Designing a small protein against a YbaB/EbfC family protein from Tomitella

A binder at this site faced a problem of mixed chemistry. The target, a YbaB/EbfC DNA-binding family protein from Tomitella, presented a strand edge with backbone groups available for hydrogen bonding, beside a helical surface where glycines and nonpolar side chains lay among charged ones. Covering such a surface means displacing water without leaving polar groups stranded. All structures and outcomes described here were computed predictions, and none was measured in a laboratory.

Target sequence, possibly one domain of the protein: MADQGMTVESGDGMAAAVESAWTQVERLRGCAEQMRAAVGTGSSADGSVEAEVDGLGMPAALRLHEEVRALRGPELGARVVEAFAAASHDLARRHRAVQVELGLA

Starting design, a minibinder of 91 residues: MKIEIDGVPAELKPLPGNRFLLAYVNEDDELWALDFKNMKYIAAPGVPLSEDVKGDLDEYIELEYDTDDISDEEKEEIKKELKEFIKEILN

In silico complex, binder last:
């Protein structure tokens, strides 16, 4: 019966394992950098409020169009929340796309 | 946080904790102030700009929304911060 036991790997096997680990580290770093650089954008359904969130999901920009002047405070508040929710969903889509791309490589 | 306005008199004040205050003047010359935190907002009722609100803002600042997530202590802090923000805008 042939011996199927362990053999001691050569220095070439160790070097290949280290190179593979470094490649994975570089890929993960690139994913994190792309996710941090991403910007999510969104708007209220009526288009009166536009918002952006940064790659960490924090509020980054808010744009109010003139038609918000017809709104009372609670109505504007709902539009702002709606716009940021849309921006957060957009960011989540962009983050998933980055992860899928790197998972295929 | 950056704000861009197309013909709306408005002002924004970022606060710690992923929070910001927003004030704007509507077409009826009413000043509205809003506090955004945790995907919710609290709004003060509109105040005509012809009123002298610098003397006693407590008459003008009532929280429009009651949420179970906000303690009485937090509500008083929010009123204080909105009052200060409105004073800055009016001065």
């Amino acid at each position: 019966m042939a011996d199927q036991g362990m053999t001691v790997e050569s220095g070439d096997g160790m070097a290949a394992a280290v190179e593979s680990a470094w490649t994975q580290v570089e890929r993960l770093r690139g994913c994190a950098e792309q996710m941090r650089a991403a910007v999510g954008t969104g708007s209220s359904a009526d288009g009166s409020v536009e918002a952006e969130v940064d790659g960490l999901g924090m509020p980054a920009a808010l744009r109010l169009h003139e038609e918000v002047r017809a709104l009372r405070g609670p109505e504007l508040g709902a539009r702002v929340v709606e716009a940021f929710a849309a921006a957060s969903h957009d960011l989540a889509r962009r983050h998933r796309a980055v992860q899928v791309e790197l998972g295929l490589a | 946080m950056k704000i861009e306005i197309d013909g709306v008199p408005a002002e924004l004040k970022p606060l710690p904790g992923n929070r910001f205050l927003l004030a704007y003047v509507n077409e009826d010359d009413e000043l509205w102030a809003l506090d955004f935190k945790n995907m919710k907002y609290i709004a003060a009722p509109g105040v005509p700009l012809s009123e002298d609100v610098k003397g006693d803002l407590d008459e003008y600042i009532e929280l429009e929304y009651d949420t179970d997530d906000i303690s009485d202590e937090e509500k008083e802090e929010i009123k204080k911060e909105l009052k200060e923000f409105i004073k800055e805008i009016l001065n």

In the starting design, the binder's first strand paired with the target's edge along Ala60, Leu62 and Leu64, while its third, fourth and fifth strands covered the surface from Arg69 to Phe84 of the target. Each trial mutated the binder and was compared with the best design so far.

Trial 1, Glu4Asn/Leu22Pro/Val25Ala, was predicted to bind far more weakly. Binder Glu4 had formed a salt bridge with target Arg63, Leu22 had rested on target Leu64, and Val25 had grazed target Arg69. The variant could not be placed reliably. Proline lacks an amide hydrogen and may have disrupted the third strand, although its effect was not isolated.

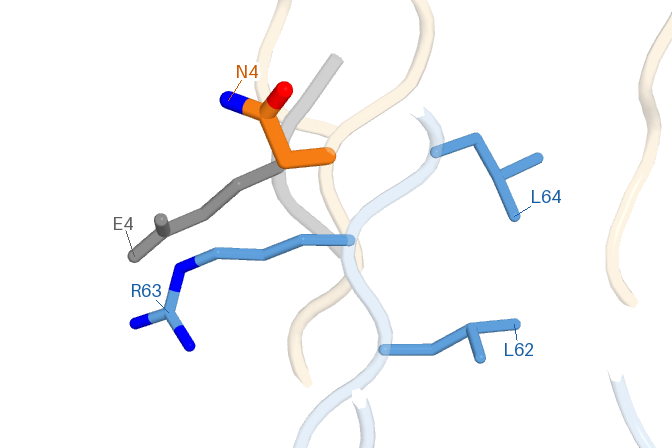
Glu4Asn beside target Leu62, Arg63 and Leu64, with the old side chain gray, the new one orange and target residues blue. Only one of the repeated predictions is pictured each time, with dashes for its possible hydrogen bonds; the discussion ignores those that don't recur across predictions.

In trial 2, Phe20Leu/Leu22Val brought a large predicted loss. Both third-strand side chains became smaller: position 20 lost its contact with target Phe84, and position 22 left target Leu64 and only brushed Leu62. Binder Met1 also parted from Phe84. Nonpolar character alone was apparently insufficient without the size to reach the target.

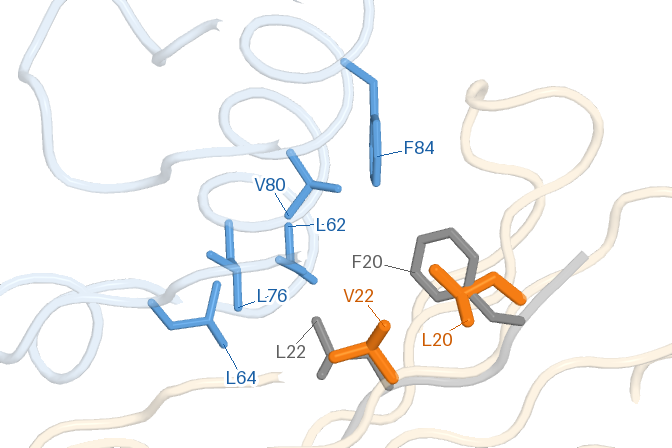
Leu22Val and Phe20Leu with target Leu62, Leu64, Leu76, Val80 and Phe84.

Trial 3, Ile3Leu/Glu4Ile/Ser50Asn, was predicted to bind more tightly and became the best design so far. In the first strand, Leu3 settled against target Leu62 and Leu64, which isoleucine had scarcely reached, and nearby binder Val8 shifted from target Glu66 to Leu64. Ile4 gave up the salt bridge to target Arg63 but kept its packing there and its backbone hydrogen bonds. Loop position 50 made no lasting contact in either form. Leucine branches farther from the backbone than isoleucine, which plausibly improved the fit, though the three mutations shared the result.

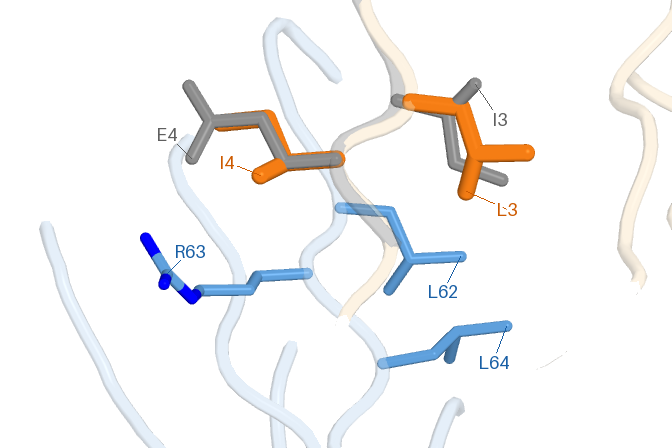
Glu4Ile and Ile3Leu beside target Leu62, Arg63 and Leu64.

Phe20Tyr/Leu34Phe, in trial 4, was expected to bind much more weakly. Binder Tyr20 kept a contact with target Pro59 but lost Phe84. In the fourth strand, Phe34 reached beyond target Gly73 to Leu76 and Gly77, yet binder Val8 and Leu22 both lost target Leu64. The larger side chain may have propped the surfaces apart, or the new hydroxyl may have suited its nonpolar surroundings poorly.

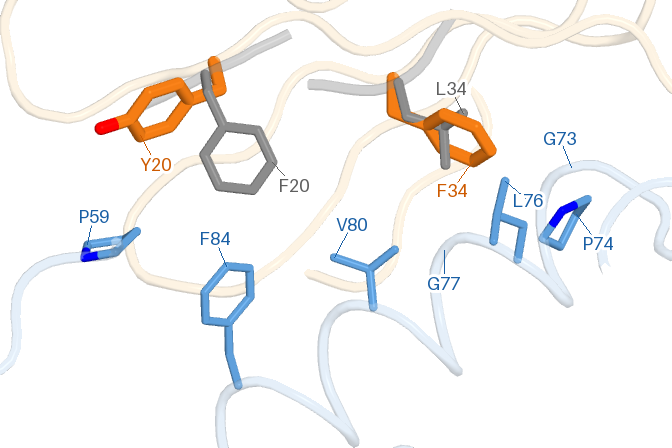
Leu34Phe and Phe20Tyr with target Pro59, Gly73, Leu76, Gly77 and Phe84 among the residues drawn.

Trial 5 exchanged aromatic residues in the fourth strand, Trp32Tyr/Phe36Trp, and gave a predicted loss. The smaller Tyr32 retained target Arg72 and Gly73 but no longer covered Pro74. The larger Trp36 gained target Phe84 while leaving Gly77. Glycine lets a ring lie close to a helix backbone, and the original rings may have matched this shallow surface better.

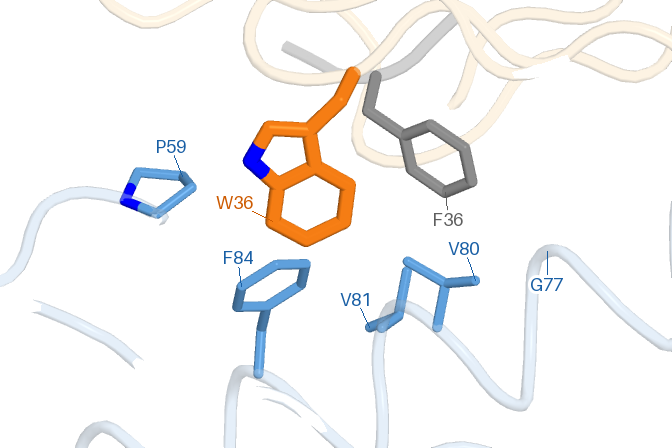
Phe36Trp with target Pro59, Gly77, Val80, Val81 and Phe84.

A large predicted loss followed Met1Tyr/Phe36Gln/Met39Phe in trial 6. The binder's two loop methionines had lain against target Pro59 and Phe84, and its Phe36 against target Gly77, Val80 and Val81. No dependable binding arrangement emerged. Replacing flexible chains with rigid rings could have crowded this region, while glutamine put a polar amide over the valines.

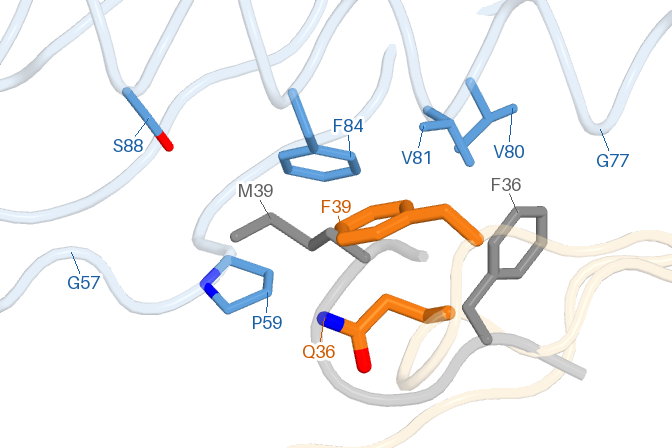
Met39Phe and Phe36Gln laid onto the earlier design's pose, near target Pro59, Gly77, Val80, Val81 and Phe84.

Trial 7, Phe20Leu/Leu34Pro, was predicted to bind far more weakly. Binder Phe20 had contacted target Pro59 and Phe84, and Leu34 had covered target Gly73, but the variant's position was uncertain. Proline probably disturbed the fourth strand, although Phe20Leu had also accompanied the large predicted loss in trial 2.

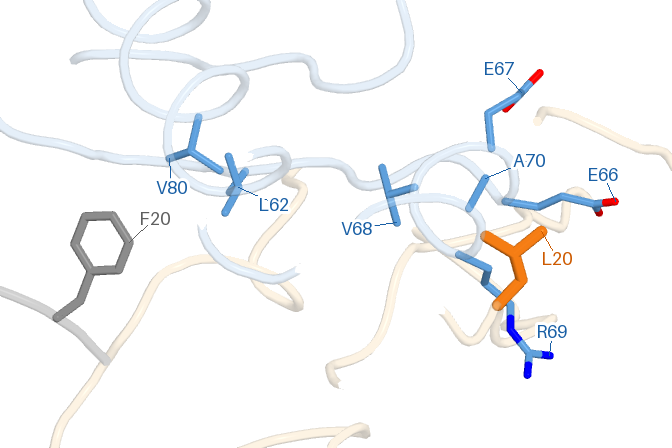
Phe20Leu laid onto the earlier design's pose, with target Leu62, Glu66 to Ala70, and Val80.

For Tyr24Glu/Asn26Tyr in trial 8, the predicted loss was large. Binder Tyr24 had hydrogen bonded to the backbone of target Leu71, Arg72 and Gly73 and rested on Gly73 and Leu76, while binder Asn26 had engaged target Arg69. No credible complex was obtained. A charge beside Leu76 would be costly to bury, and the new ring at position 26 might also have clashed.

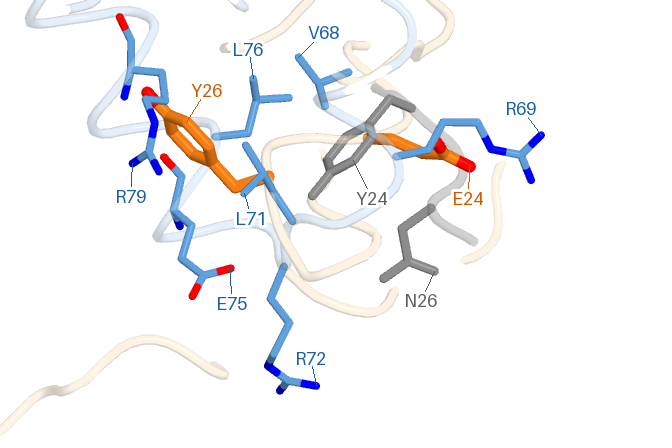
Tyr24Glu and Asn26Tyr laid onto the earlier design's pose, near target Val68, Arg69, Leu71, Arg72 and Leu76.

Trial 9, Ala10Lys/Phe20Asn/Glu27Asn, was modelled as binding much more weakly. Binder Ala10 had grazed target Leu64, and loop residue Glu27 had paired through its backbone with target Arg69 and contacted Ala70. With no reliable placement, new contacts could not be assigned. Lysine near Leu64 and asparagine in place of the ring against target Phe84 both brought polarity to nonpolar surfaces, a likely penalty.

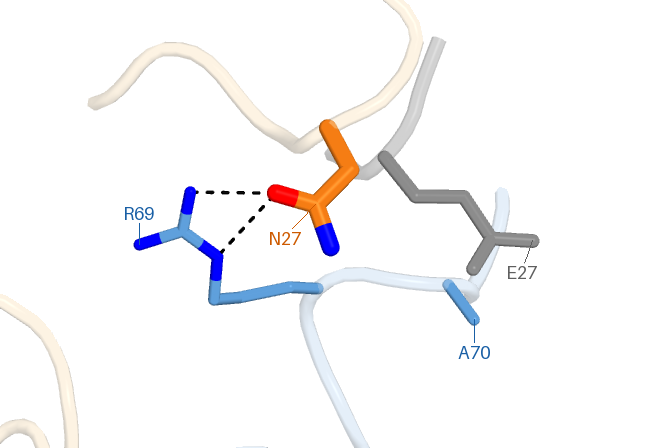
Glu27Asn beside target Arg69 and Ala70.

In trial 10, Asp35Tyr/Lys40Gln gave a predicted gain and was carried forward with the mutations of trial 3. Position 35, in the fourth strand, made no persistent target contact before or after, and position 40, in the fifth, only skimmed target Val81. Elsewhere, binder Tyr24 gained target Val68 and binder Leu34 gained target Leu76. The mutated residues' own contacts did not explain the result; tyrosine's preference for strands may have helped the sheet settle.

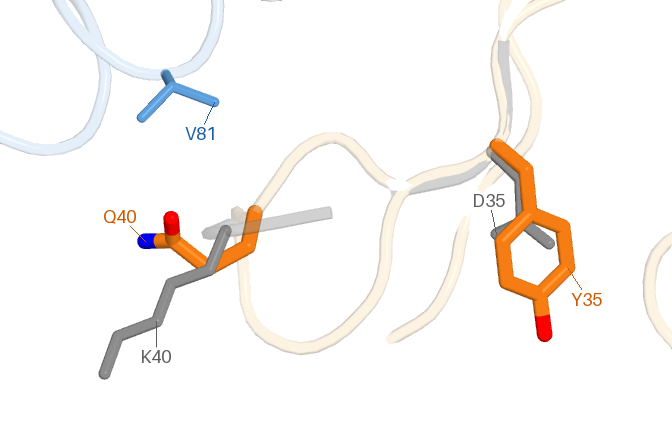
Lys40Gln and Asp35Tyr with target Val81.

Leu3Val/Asn18His was predicted to bind more weakly in trial 11. The binder's loop position 18 stayed on target Met58, but the shorter Val3 lost target Leu64 and hardly met Leu62. Binder Met1, Val8 and Tyr24 also shed nonpolar contacts. This supported the inference that position 3 benefited from leucine's reach.

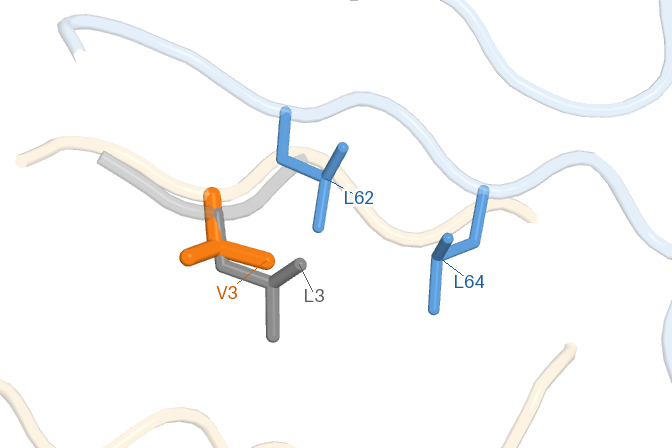
Leu3Val beside target Leu62 and Leu64.

Trial 12, Ile4Glu/Tyr60Asn, left predicted binding about the same and was not retained. Binder Glu4 restored the salt bridge with target Arg63 and preserved the strand pairing, while the binder's loop position 60 remained out of steady contact. Binder Ala44 lost target Gly73 and Pro74. The salt bridge offered no evident net advantage, perhaps because charged groups are already well satisfied by water.

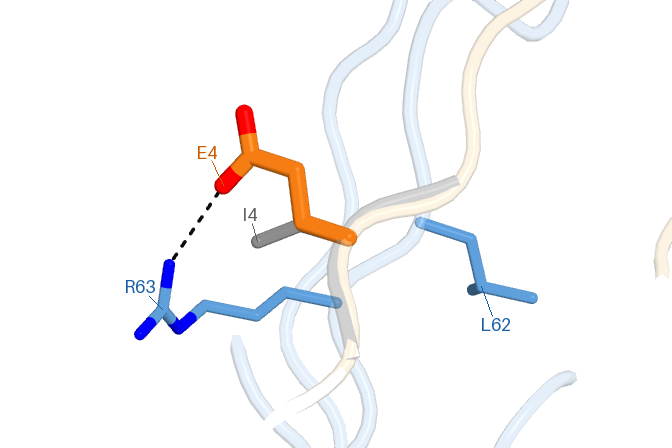
Ile4Glu beside target Leu62 and Arg63.

Trial 13, Lys2Gly/Met39His/Ala44Val, produced a predicted loss. Binder Gly2 kept the backbone hydrogen bonds to target Ala60 and Leu62. In the binder's loops, His39 held target Phe84 but lost Pro59, and Val44 lost alanine's contacts with target Gly73 and Pro74. Poorer loop packing was a plausible cause, as was a first strand loosened by glycine.

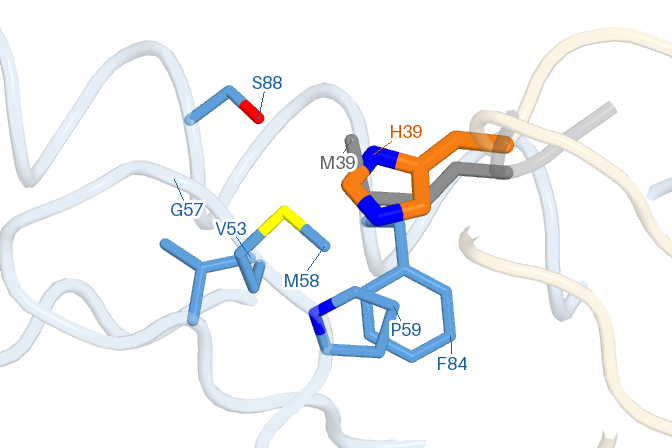
Met39His with target Val53, Gly57, Met58, Pro59, Phe84 and Ser88.

With Leu3Arg/Gly7Ala in trial 14, the design was expected to bind more weakly. Binder Ala7 made firmer contact with target Glu66 than glycine had, but Arg3 lost target Leu64 and only brushed Leu62. Binder Ile4 and Asp6 also lost their backbone hydrogen bonds to Leu64. Arginine's charge probably suited the leucines poorly, and the strand pairing may have frayed as a result.

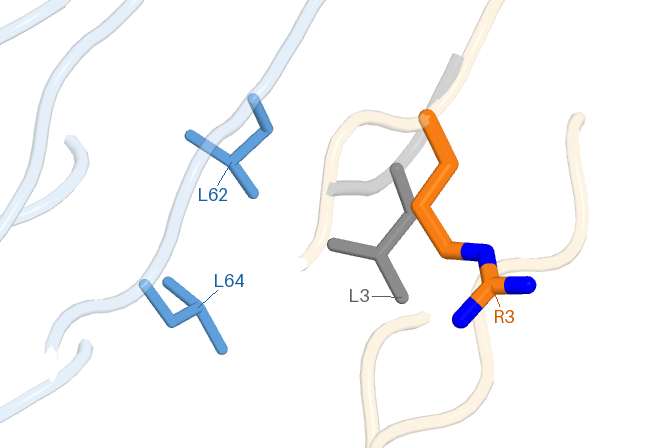
Leu3Arg beside target Leu62 and Leu64.

Trial 15, Leu22Asn/Phe36Ala, resulted in a large predicted loss. Binder Asn22 still met target Leu64 but lost Leu62, while Ala36 left target Gly77 and scarcely reached Val80. Target Arg69 gained a salt bridge from binder Asp6 and a hydrogen bond involving binder Val25, though Asp6 lost its bonds to target His65 and Glu66. The new polar contacts apparently could not replace the missing nonpolar bulk.

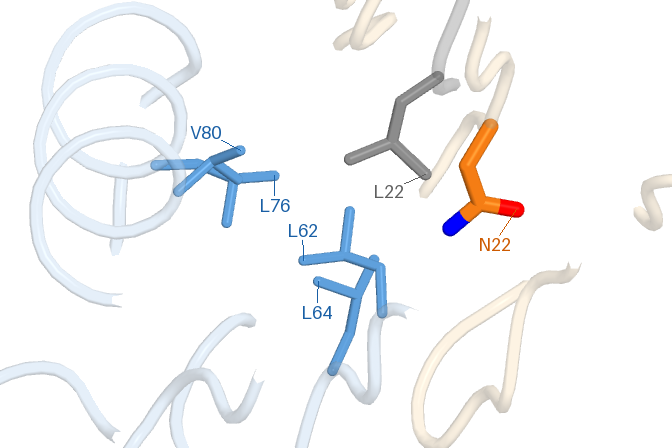
Leu22Asn with target Leu62, Leu64, Leu76 and Val80.

Predicted binding was essentially unchanged by Lys2Tyr/Glu64Ser in trial 16, and the variant was set aside. Binder Tyr2 kept the backbone pairing and added contact with target Ala61, while the binder's loop position 64 lost its faint contact with target Pro74. Position 2 seemed to work mainly through its backbone, which either side chain could support.

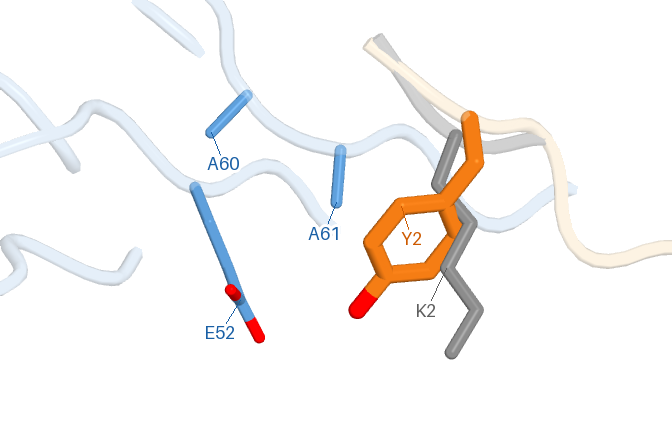
Lys2Tyr with target Glu52, Ala60 and Ala61.

Trial 17, Tyr24Met/Glu64Asp, was predicted to bind about as tightly as the best design so far, which stayed in place. Binder Met24 lost tyrosine's hydrogen bonds and its contact with target Gly73, yet still lay against target Val68 and Leu76. Binder Asp64 made no lasting contact. Read alongside trial 8, this suggested that nonpolar cover at position 24 mattered more than the hydroxyl.

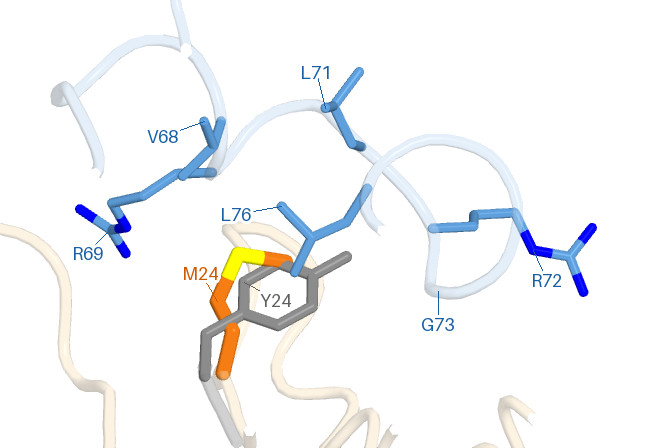
Tyr24Met with target Val68, Arg69, Leu71, Arg72, Gly73 and Leu76.

The best design overall came from trial 10 and carried Ile3Leu/Glu4Ile/Asp35Tyr/Lys40Gln/Ser50Asn. It was predicted to bind far more tightly than the starting design, and its interface was modelled with confidence.

Final sequence: MKLIIDGVPAELKPLPGNRFLLAYVNEDDELWALYFKNMQYIAAPGVPLNEDVKGDLDEYIELEYDTDDISDEEKEEIKKELKEFIKEILN

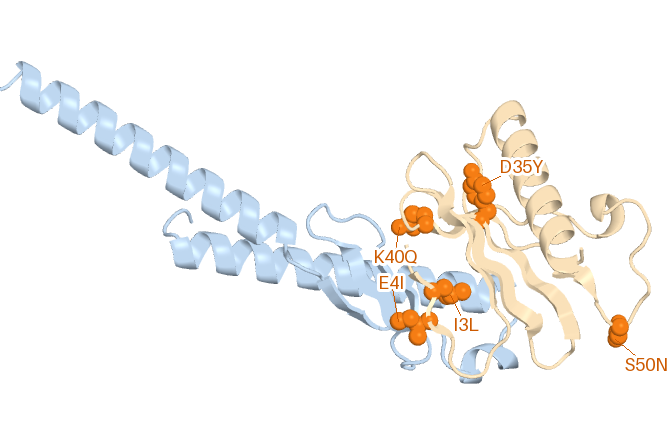
The whole final complex, with the target pale blue, the binder pale orange and side chains that differ from the start as orange spheres.

The predictions favored a binder that pairs with the target's strand edge through the backbone of positions 2, 4 and 6 and covers the adjoining surface with closely fitted nonpolar groups. The preferred side chains were leucine at binder positions 3 and 22 against target Leu62 and Leu64, phenylalanine at 20 against target Phe84, and phenylalanine at 36 over target Gly77 and Val80. Tyrosine or methionine served at 24, beside target Val68 and Leu76. The best design also kept binder Trp32, Leu34 and Ala44 around target Gly73, and flexible methionines at 1 and 39 near target Pro59 and Phe84. Because mutations were always combined, these individual preferences remain inferences.

There was more latitude at binder positions 2, 4 and 64, and neither the salt bridge to target Arg63 nor the hydrogen bonds of binder Tyr24 appeared essential. The predictions argued against proline in the sheet, polar or charged groups on the nonpolar patches, smaller side chains at binder positions 3, 20, 22 and 36, and added bulk where the existing residues already fitted.